Editing an antibody against DivK

The target is the polar-differentiation response regulator DivK from Planctomycetia, or possibly one domain of it.

Target sequence: MSHTVCCIEDCDLDFELAAEAVRQVAPRAEVLRAISCQEATPLIAEHPPALVLLDLRLPRCNGTDWLHQFSTSGKPLLPDWVVVVVFTTSTSPGDRRDALAAGAKDFVSKPMDPRLYLAAVREVVQTWLN

Starting antibody Fv, numbered sequentially along each chain: VH: QVQLQQSDAELVKPGASVKISCKASGYTYSIKVMHWVKQKPEQGLEWIGYIDLTTGETKYNEKFKGKATLTADKSSSTAYMQLNSLTSEDSAVYFCKMGFFAYWGQGTTLTVSS VL: DIVMTQSQKFMSTSLGNRVSVTCKASQNIYYANAWFQQKPGQSPKTLIYSATIRASGVPDRFTGSGSGTDFTLTINNVQSEDLAEYFCQQLYSTPYTFGGGTKLEIK

Structure prediction before any mutation:
Amino acid sequence: MSHTVCCIEDCDLDFELAAEAVRQVAPRAEVLRAISCQEATPLIAEHPPALVLLDLRLPRCNGTDWLHQFSTSGKPLLPDWVVVVVFTTSTSPGDRRDALAAGAKDFVSKPMDPRLYLAAVREVVQTWLN
Amino acid sequence: QVQLQQSDAELVKPGASVKISCKASGYTYSIKVMHWVKQKPEQGLEWIGYIDLTTGETKYNEKFKGKATLTADKSSSTAYMQLNSLTSEDSAVYFCKMGFFAYWGQGTTLTVSS
Amino acid sequence: DIVMTQSQKFMSTSLGNRVSVTCKASQNIYYANAWFQQKPGQSPKTLIYSATIRASGVPDRFTGSGSGTDFTLTINNVQSEDLAEYFCQQLYSTPYTFGGGTKLEIK
């Protein structure tokens, strides 16, 4: 199985903090980044990750709609073993419900405190990246 | 440990171009984003931009668009910065660094003189 | 562009003292601050990221504090090897600008 984490994240600092958290608990894992839906789709197809950290708040793209495209097409766009965890600033119960219905394995609200942010990403990686 | 080895110092004439390299070695699985920074004594440090060594994606400080072009060779884990239309204002030490928080290269001194 | 201001260009202190290097951002950057140490003739070294988090291998006598617009790097029990220039940087929005630097001298 691939030990690749893909962060779909347009904020450079949030990405770099997530990558640091991955390095701390899974130093052999490769971290890839997409900053948009347009970039994410071909990147994931070429390099199927074990774990996707998806931010719902992306420019020119609704992350939940993007995830729906992967789960509702007649052609599965992600292998069954790919885990998607939404990692986003949204605290909306509707966003949570929609993301889980679209196939995300978990929905995590980003902490504002950077120490809690690192801890949250470490916990997600430890839970879902074998 | 990650090590970043930059190419040697350059002495060039105004109007020329130069290409500075930065080779990453060691264990680098987690972070593959290379940043570039310019340092002049009077002006301090300036962020030029970054390149993702895997995807080739770049982001530039607007000040350096047209001046700097960032490329990468992912098979050799080497990043490149080309500087064009050189003037004396481009004389500086240029650093690569892996991510925001990781190690810095040793620096490449560029001297532009007539 | 976000301006990072280090109002003290030079600071002098004695071994064992506490010194604080300050940096002000021209707008709210929340926690998106980093501090670097550059010794003469050397490349910069990351000390603090995200305003308060010490980078791996950095002695605990270096601490970062602040949020929003006002950030401080505090060096407790200053050692002779702390002779360096200290830079802050904002990582909130491009271009990721640096402060002008503060040179620390040790008497």

All structures and binding changes here are computed predictions, and none has been confirmed by measurement.

The first trial is light-chain Leu91Phe, in CDR-L3. Modelled with the target, this variant appears to be a stronger binder. Both the leucine and the larger phenylalanine only graze target Leu13, so the contacts do not explain the gain. The variant becomes the working design.

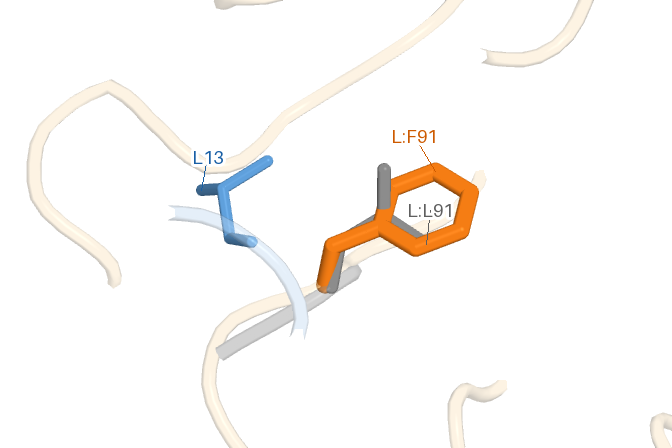
Light-chain Leu91Phe beside target Leu13, with the old side chain in gray, the new one in orange and the target in blue. Only one of the repeated predictions is pictured each time, with dashes for its possible hydrogen bonds; the discussion ignores those that don't recur across predictions.

Next comes light-chain Thr52Ile, in CDR-L2, which is predicted to enhance binding. The threonine makes a backbone hydrogen bond to target Arg115, whereas isoleucine rests against target Pro114 and Arg115. A proline ring and the carbon stem of an arginine plausibly suit a nonpolar neighbor. Light-chain Tyr30 and Ile53 also reach target Met112 and Leu118 respectively, while light-chain Tyr31 leaves target Leu13 and Leu17. The edit is kept.

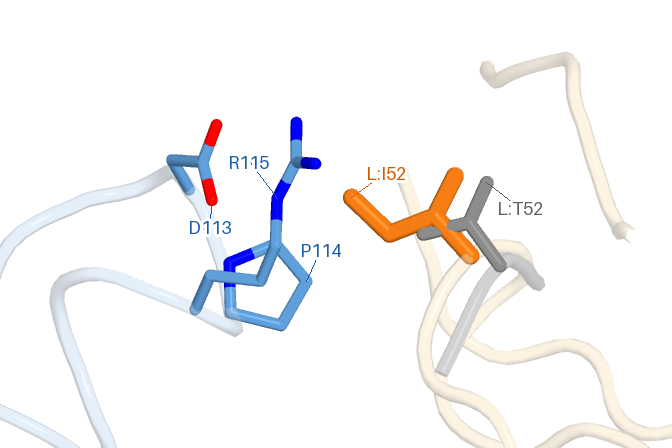
Light-chain Thr52Ile with target Asp113, Pro114 and Arg115.

The binder then receives heavy-chain Lys32Arg, in CDR-H1, and the predicted outcome is a decline in binding. Lysine forms a salt bridge with target Glu30. Arginine instead meets target Ile35 and pairs with Glu39, and the antibody shifts on the target. Heavy-chain Tyr50 loses its hold on target Asp12, and heavy-chain Glu57 leaves target Ile35. The new salt bridge probably fails to repay those losses, and lysine stays.

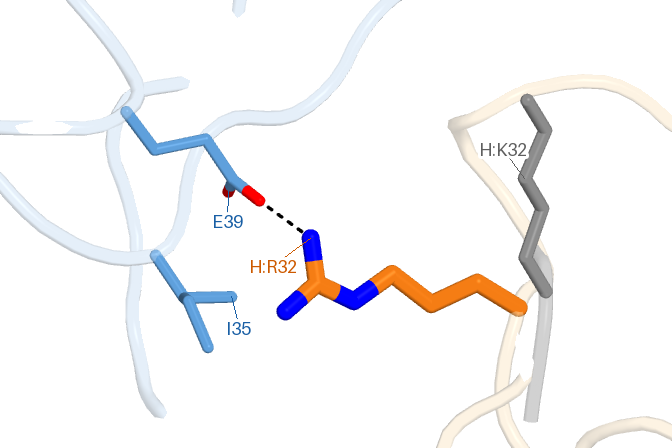
Heavy-chain Lys32Arg with target Ile35 and Glu39, the old binder laid onto the new pose.

For heavy-chain Tyr50Ser, in CDR-H2, the model expects binding to fall. Tyrosine lies against target Asp12 and hydrogen-bonds to both it and target Arg33. Serine also has a hydroxyl, but it makes no lasting contact, presumably because it is too short. The salt bridge from heavy-chain Lys32 to target Glu30 disappears too. The working design keeps tyrosine.

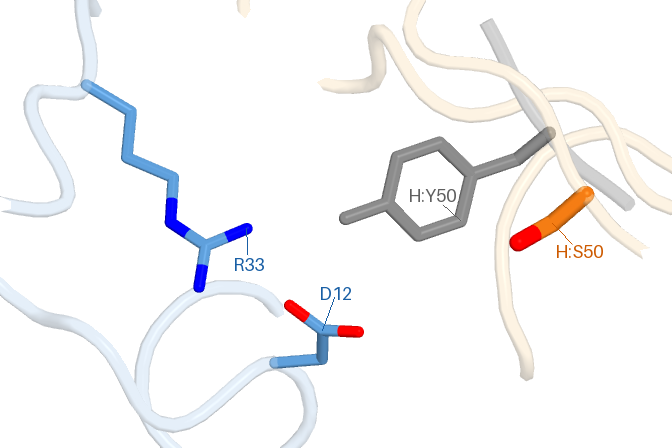
Heavy-chain Tyr50Ser with target Asp12 and Arg33.

The heavy-chain Glu57Arg variant, also in CDR-H2, is modelled as a far stronger binder. Glutamate touches target Ile35 but puts its negative charge near target Glu39. Arginine keeps the Ile35 contact and turns that repulsion into a salt bridge, which likely outweighs its own proximity to positive target Arg33. Heavy-chain Lys74 also gains a hydrogen bond to target His47, and light-chain Phe91 settles against target Leu13. This edit joins the two light-chain edits in the working design.

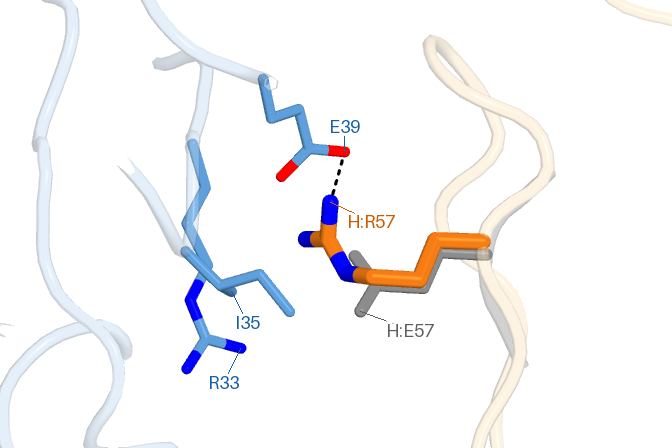
Heavy-chain Glu57Arg with target Arg33, Ile35 and Glu39.

In the same loop, heavy-chain Asp52Tyr is predicted to reduce binding. Aspartate only brushes target Arg33, while tyrosine lies against target Phe15 and Arg33 and hydrogen-bonds to the latter. However, heavy-chain Tyr50 loses its own bond to that arginine, and heavy-chain Lys32 and Thr54 lose packing with target Glu30 and Leu32 respectively. The bulky ring may gain contacts at its neighbors' expense, and it also removes a negative charge near the arginine. Aspartate stays.

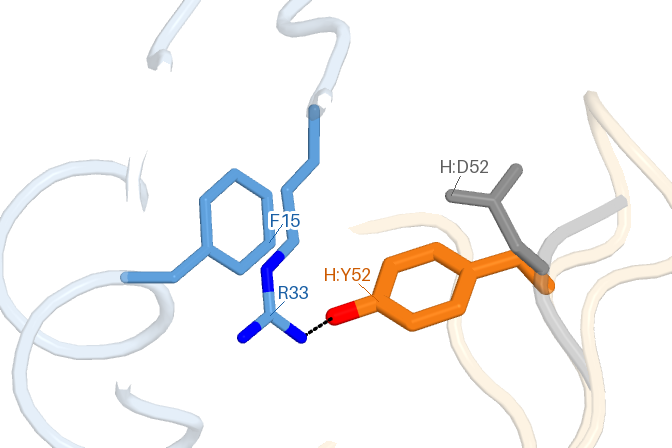
Heavy-chain Asp52Tyr with target Phe15 and Arg33.

Heavy-chain Lys32Arg is now made in the current working design, and the predicted outcome is essentially no change. Arginine gives up the salt bridge to target Glu30 and touches target Val31. Heavy-chain Arg57 gains a hydrogen bond to the backbone of target Arg33, while heavy-chain Ile31 leaves target Ala19. With Arg57 already paired to target Glu39, the new arginine may no longer be drawn there, which could explain why the earlier penalty is absent. The edit is not kept.

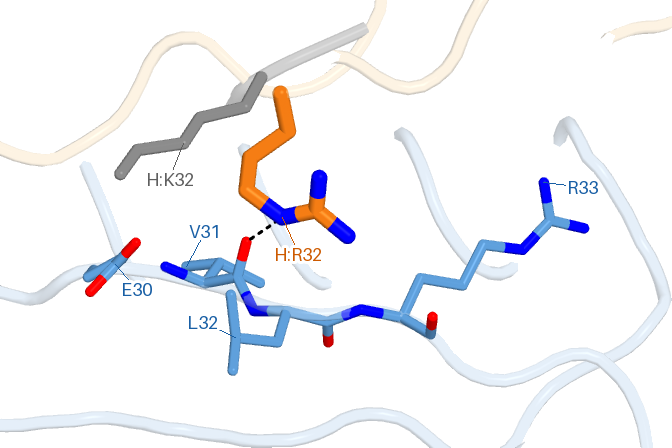
Heavy-chain Lys32Arg with target Glu30, Val31, Leu32 and Arg33.

For heavy-chain Tyr29Leu, in CDR-H1, the model expects binding to hold. Tyrosine contacts target Arg28 and Glu30. Leucine keeps Arg28 and makes a backbone-to-backbone hydrogen bond with target Val31, but heavy-chain Thr54 and Lys74 lose their contacts. The gains and losses seem to cancel, and tyrosine remains.

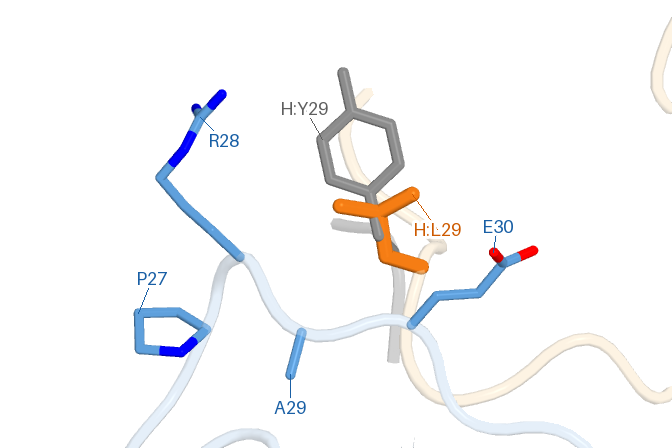
Heavy-chain Tyr29Leu with target Pro27, Arg28, Ala29 and Glu30.

The light-chain Tyr31Trp variant, in CDR-L1, appears in the model to bind about as well as the working design. Tyrosine sits against target Pro114, and the larger tryptophan also reaches target Met112. Light-chain Ile52 gains a backbone hydrogen bond to target Arg115, while light-chain Phe91 and heavy-chain Lys74 lose contacts. The extra ring surface brings no evident benefit and is set aside.

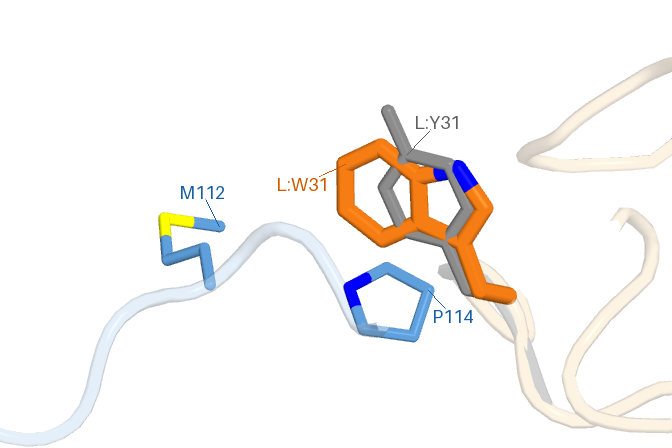
Light-chain Tyr31Trp with target Met112 and Pro114.

Light-chain Ser50Thr, in CDR-L2, is predicted to leave binding much as it is. Serine touches target Pro114, and threonine, with its added methyl group, also reaches target Leu17. Light-chain Phe91 loses its packing with target Leu13, perhaps offsetting that gain. Serine is retained.

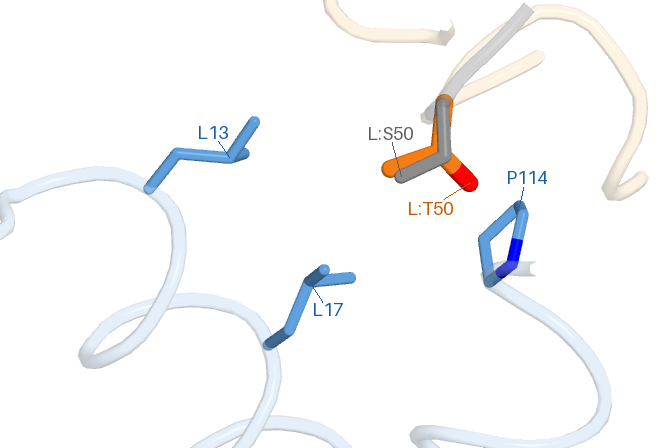
Light-chain Ser50Thr with target Leu13, Leu17 and Pro114.

The next edit is heavy-chain Tyr50Phe, and the predicted outcome is no real change. Removing the hydroxyl costs the hydrogen bonds to target Asp12 and Arg33, but the ring still rests on Asp12. Together with the serine trial, this suggests that the ring matters more than the hydroxyl. Tyrosine stays.

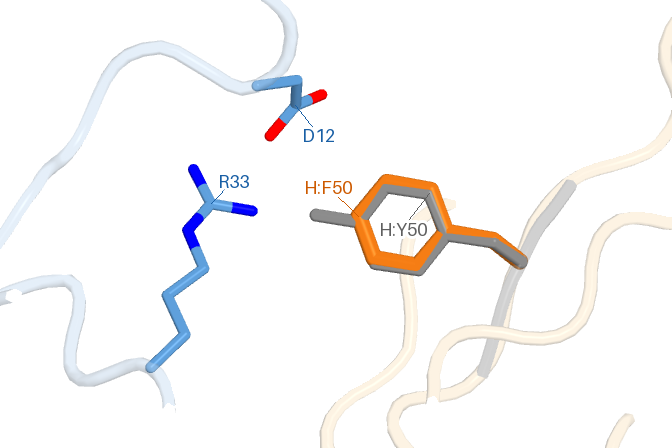
Heavy-chain Tyr50Phe with target Asp12 and Arg33.

For heavy-chain Lys32Met, the model expects binding to stay level. Uncharged methionine loses the salt bridge to target Glu30 and only skims target Val31. As with the second arginine trial, that bridge seems dispensable in this design, perhaps because water competes well for the two charges. The working design is unchanged.

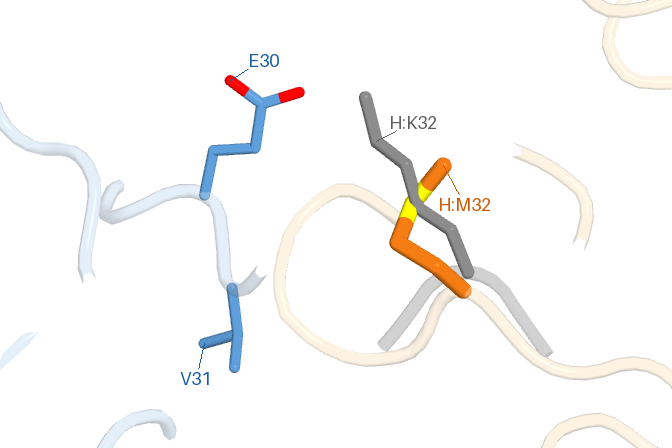
Heavy-chain Lys32Met with target Glu30 and Val31.

Modelled with the target, the light-chain Tyr31His variant seems no different as a binder. Histidine rests on target Pro114 just as tyrosine does. All three rings tried here keep that contact, so ring size appears to matter little. Tyrosine is retained.

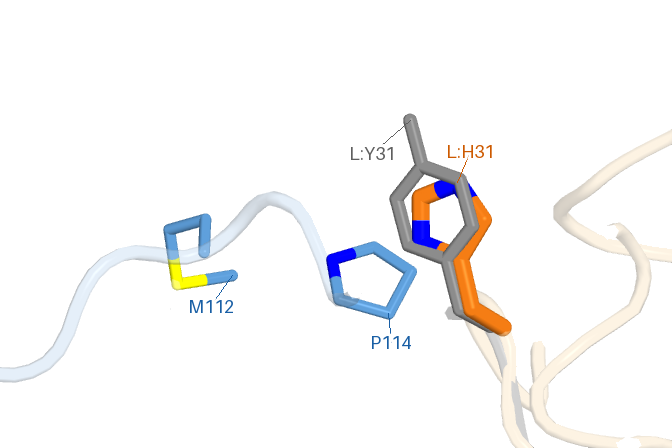
Light-chain Tyr31His with target Met112 and Pro114.

Light-chain Ser50Ile is predicted to have little effect on binding. Isoleucine extends serine's contact with target Pro114 to target Leu13 and Leu17. Light-chain Tyr49, however, loses target Leu17 and Leu118 while gaining a hydrogen bond to target Glu20. As with threonine, a larger side chain seems to redistribute the packing more than add to it, and serine stays.

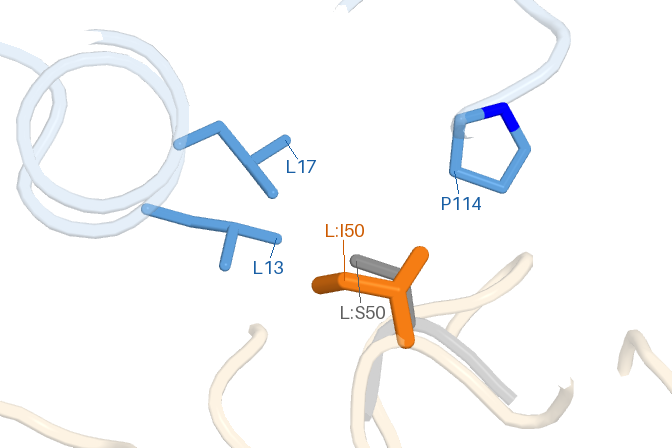
Light-chain Ser50Ile with target Leu13, Leu17 and Pro114.

The best design overall carries light-chain Leu91Phe, light-chain Thr52Ile and heavy-chain Glu57Arg. It is predicted to bind far more strongly than the starting antibody, and its interface is modelled with confidence.

Final sequence: VH: QVQLQQSDAELVKPGASVKISCKASGYTYSIKVMHWVKQKPEQGLEWIGYIDLTTGRTKYNEKFKGKATLTADKSSSTAYMQLNSLTSEDSAVYFCKMGFFAYWGQGTTLTVSS VL: DIVMTQSQKFMSTSLGNRVSVTCKASQNIYYANAWFQQKPGQSPKTLIYSAIIRASGVPDRFTGSGSGTDFTLTINNVQSEDLAEYFCQQFYSTPYTFGGGTKLEIK

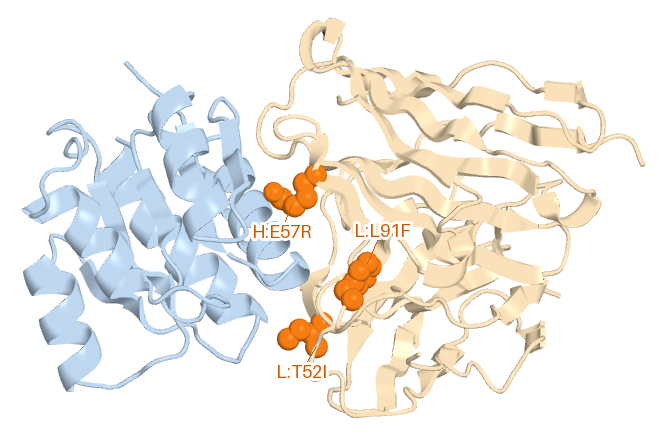
The final complex, with the target in pale blue, the binder in pale orange and the side chains that differ from the start as orange spheres.

Against this target, the predictions most clearly favor arginine over glutamate at heavy-chain position 57, facing target Glu39. They also favor an aromatic ring at heavy-chain position 50 against target Asp12, nonpolar isoleucine at light-chain position 52 beside target Pro114 and Arg115, and phenylalanine at light-chain position 91 near target Leu13.

The rest of the modelled core was never edited, so its preferences are untested. Heavy-chain Phe100 and Phe101 cover the helix bearing target Leu13, Glu16 and Leu17, and heavy-chain His35 hydrogen-bonds to that glutamate. Heavy-chain Lys59 and light-chain Tyr96 give target Asp12 a positive charge and a hydrogen bond.

Heavy-chain position 29 and light-chain positions 31 and 50 tolerate the substitutions tried without predicted gain, as does heavy-chain position 32 once heavy-chain Arg57 is present. The predictions argue against a negative charge facing target Glu39, a small side chain at heavy-chain position 50, and a bulky ring at heavy-chain position 52.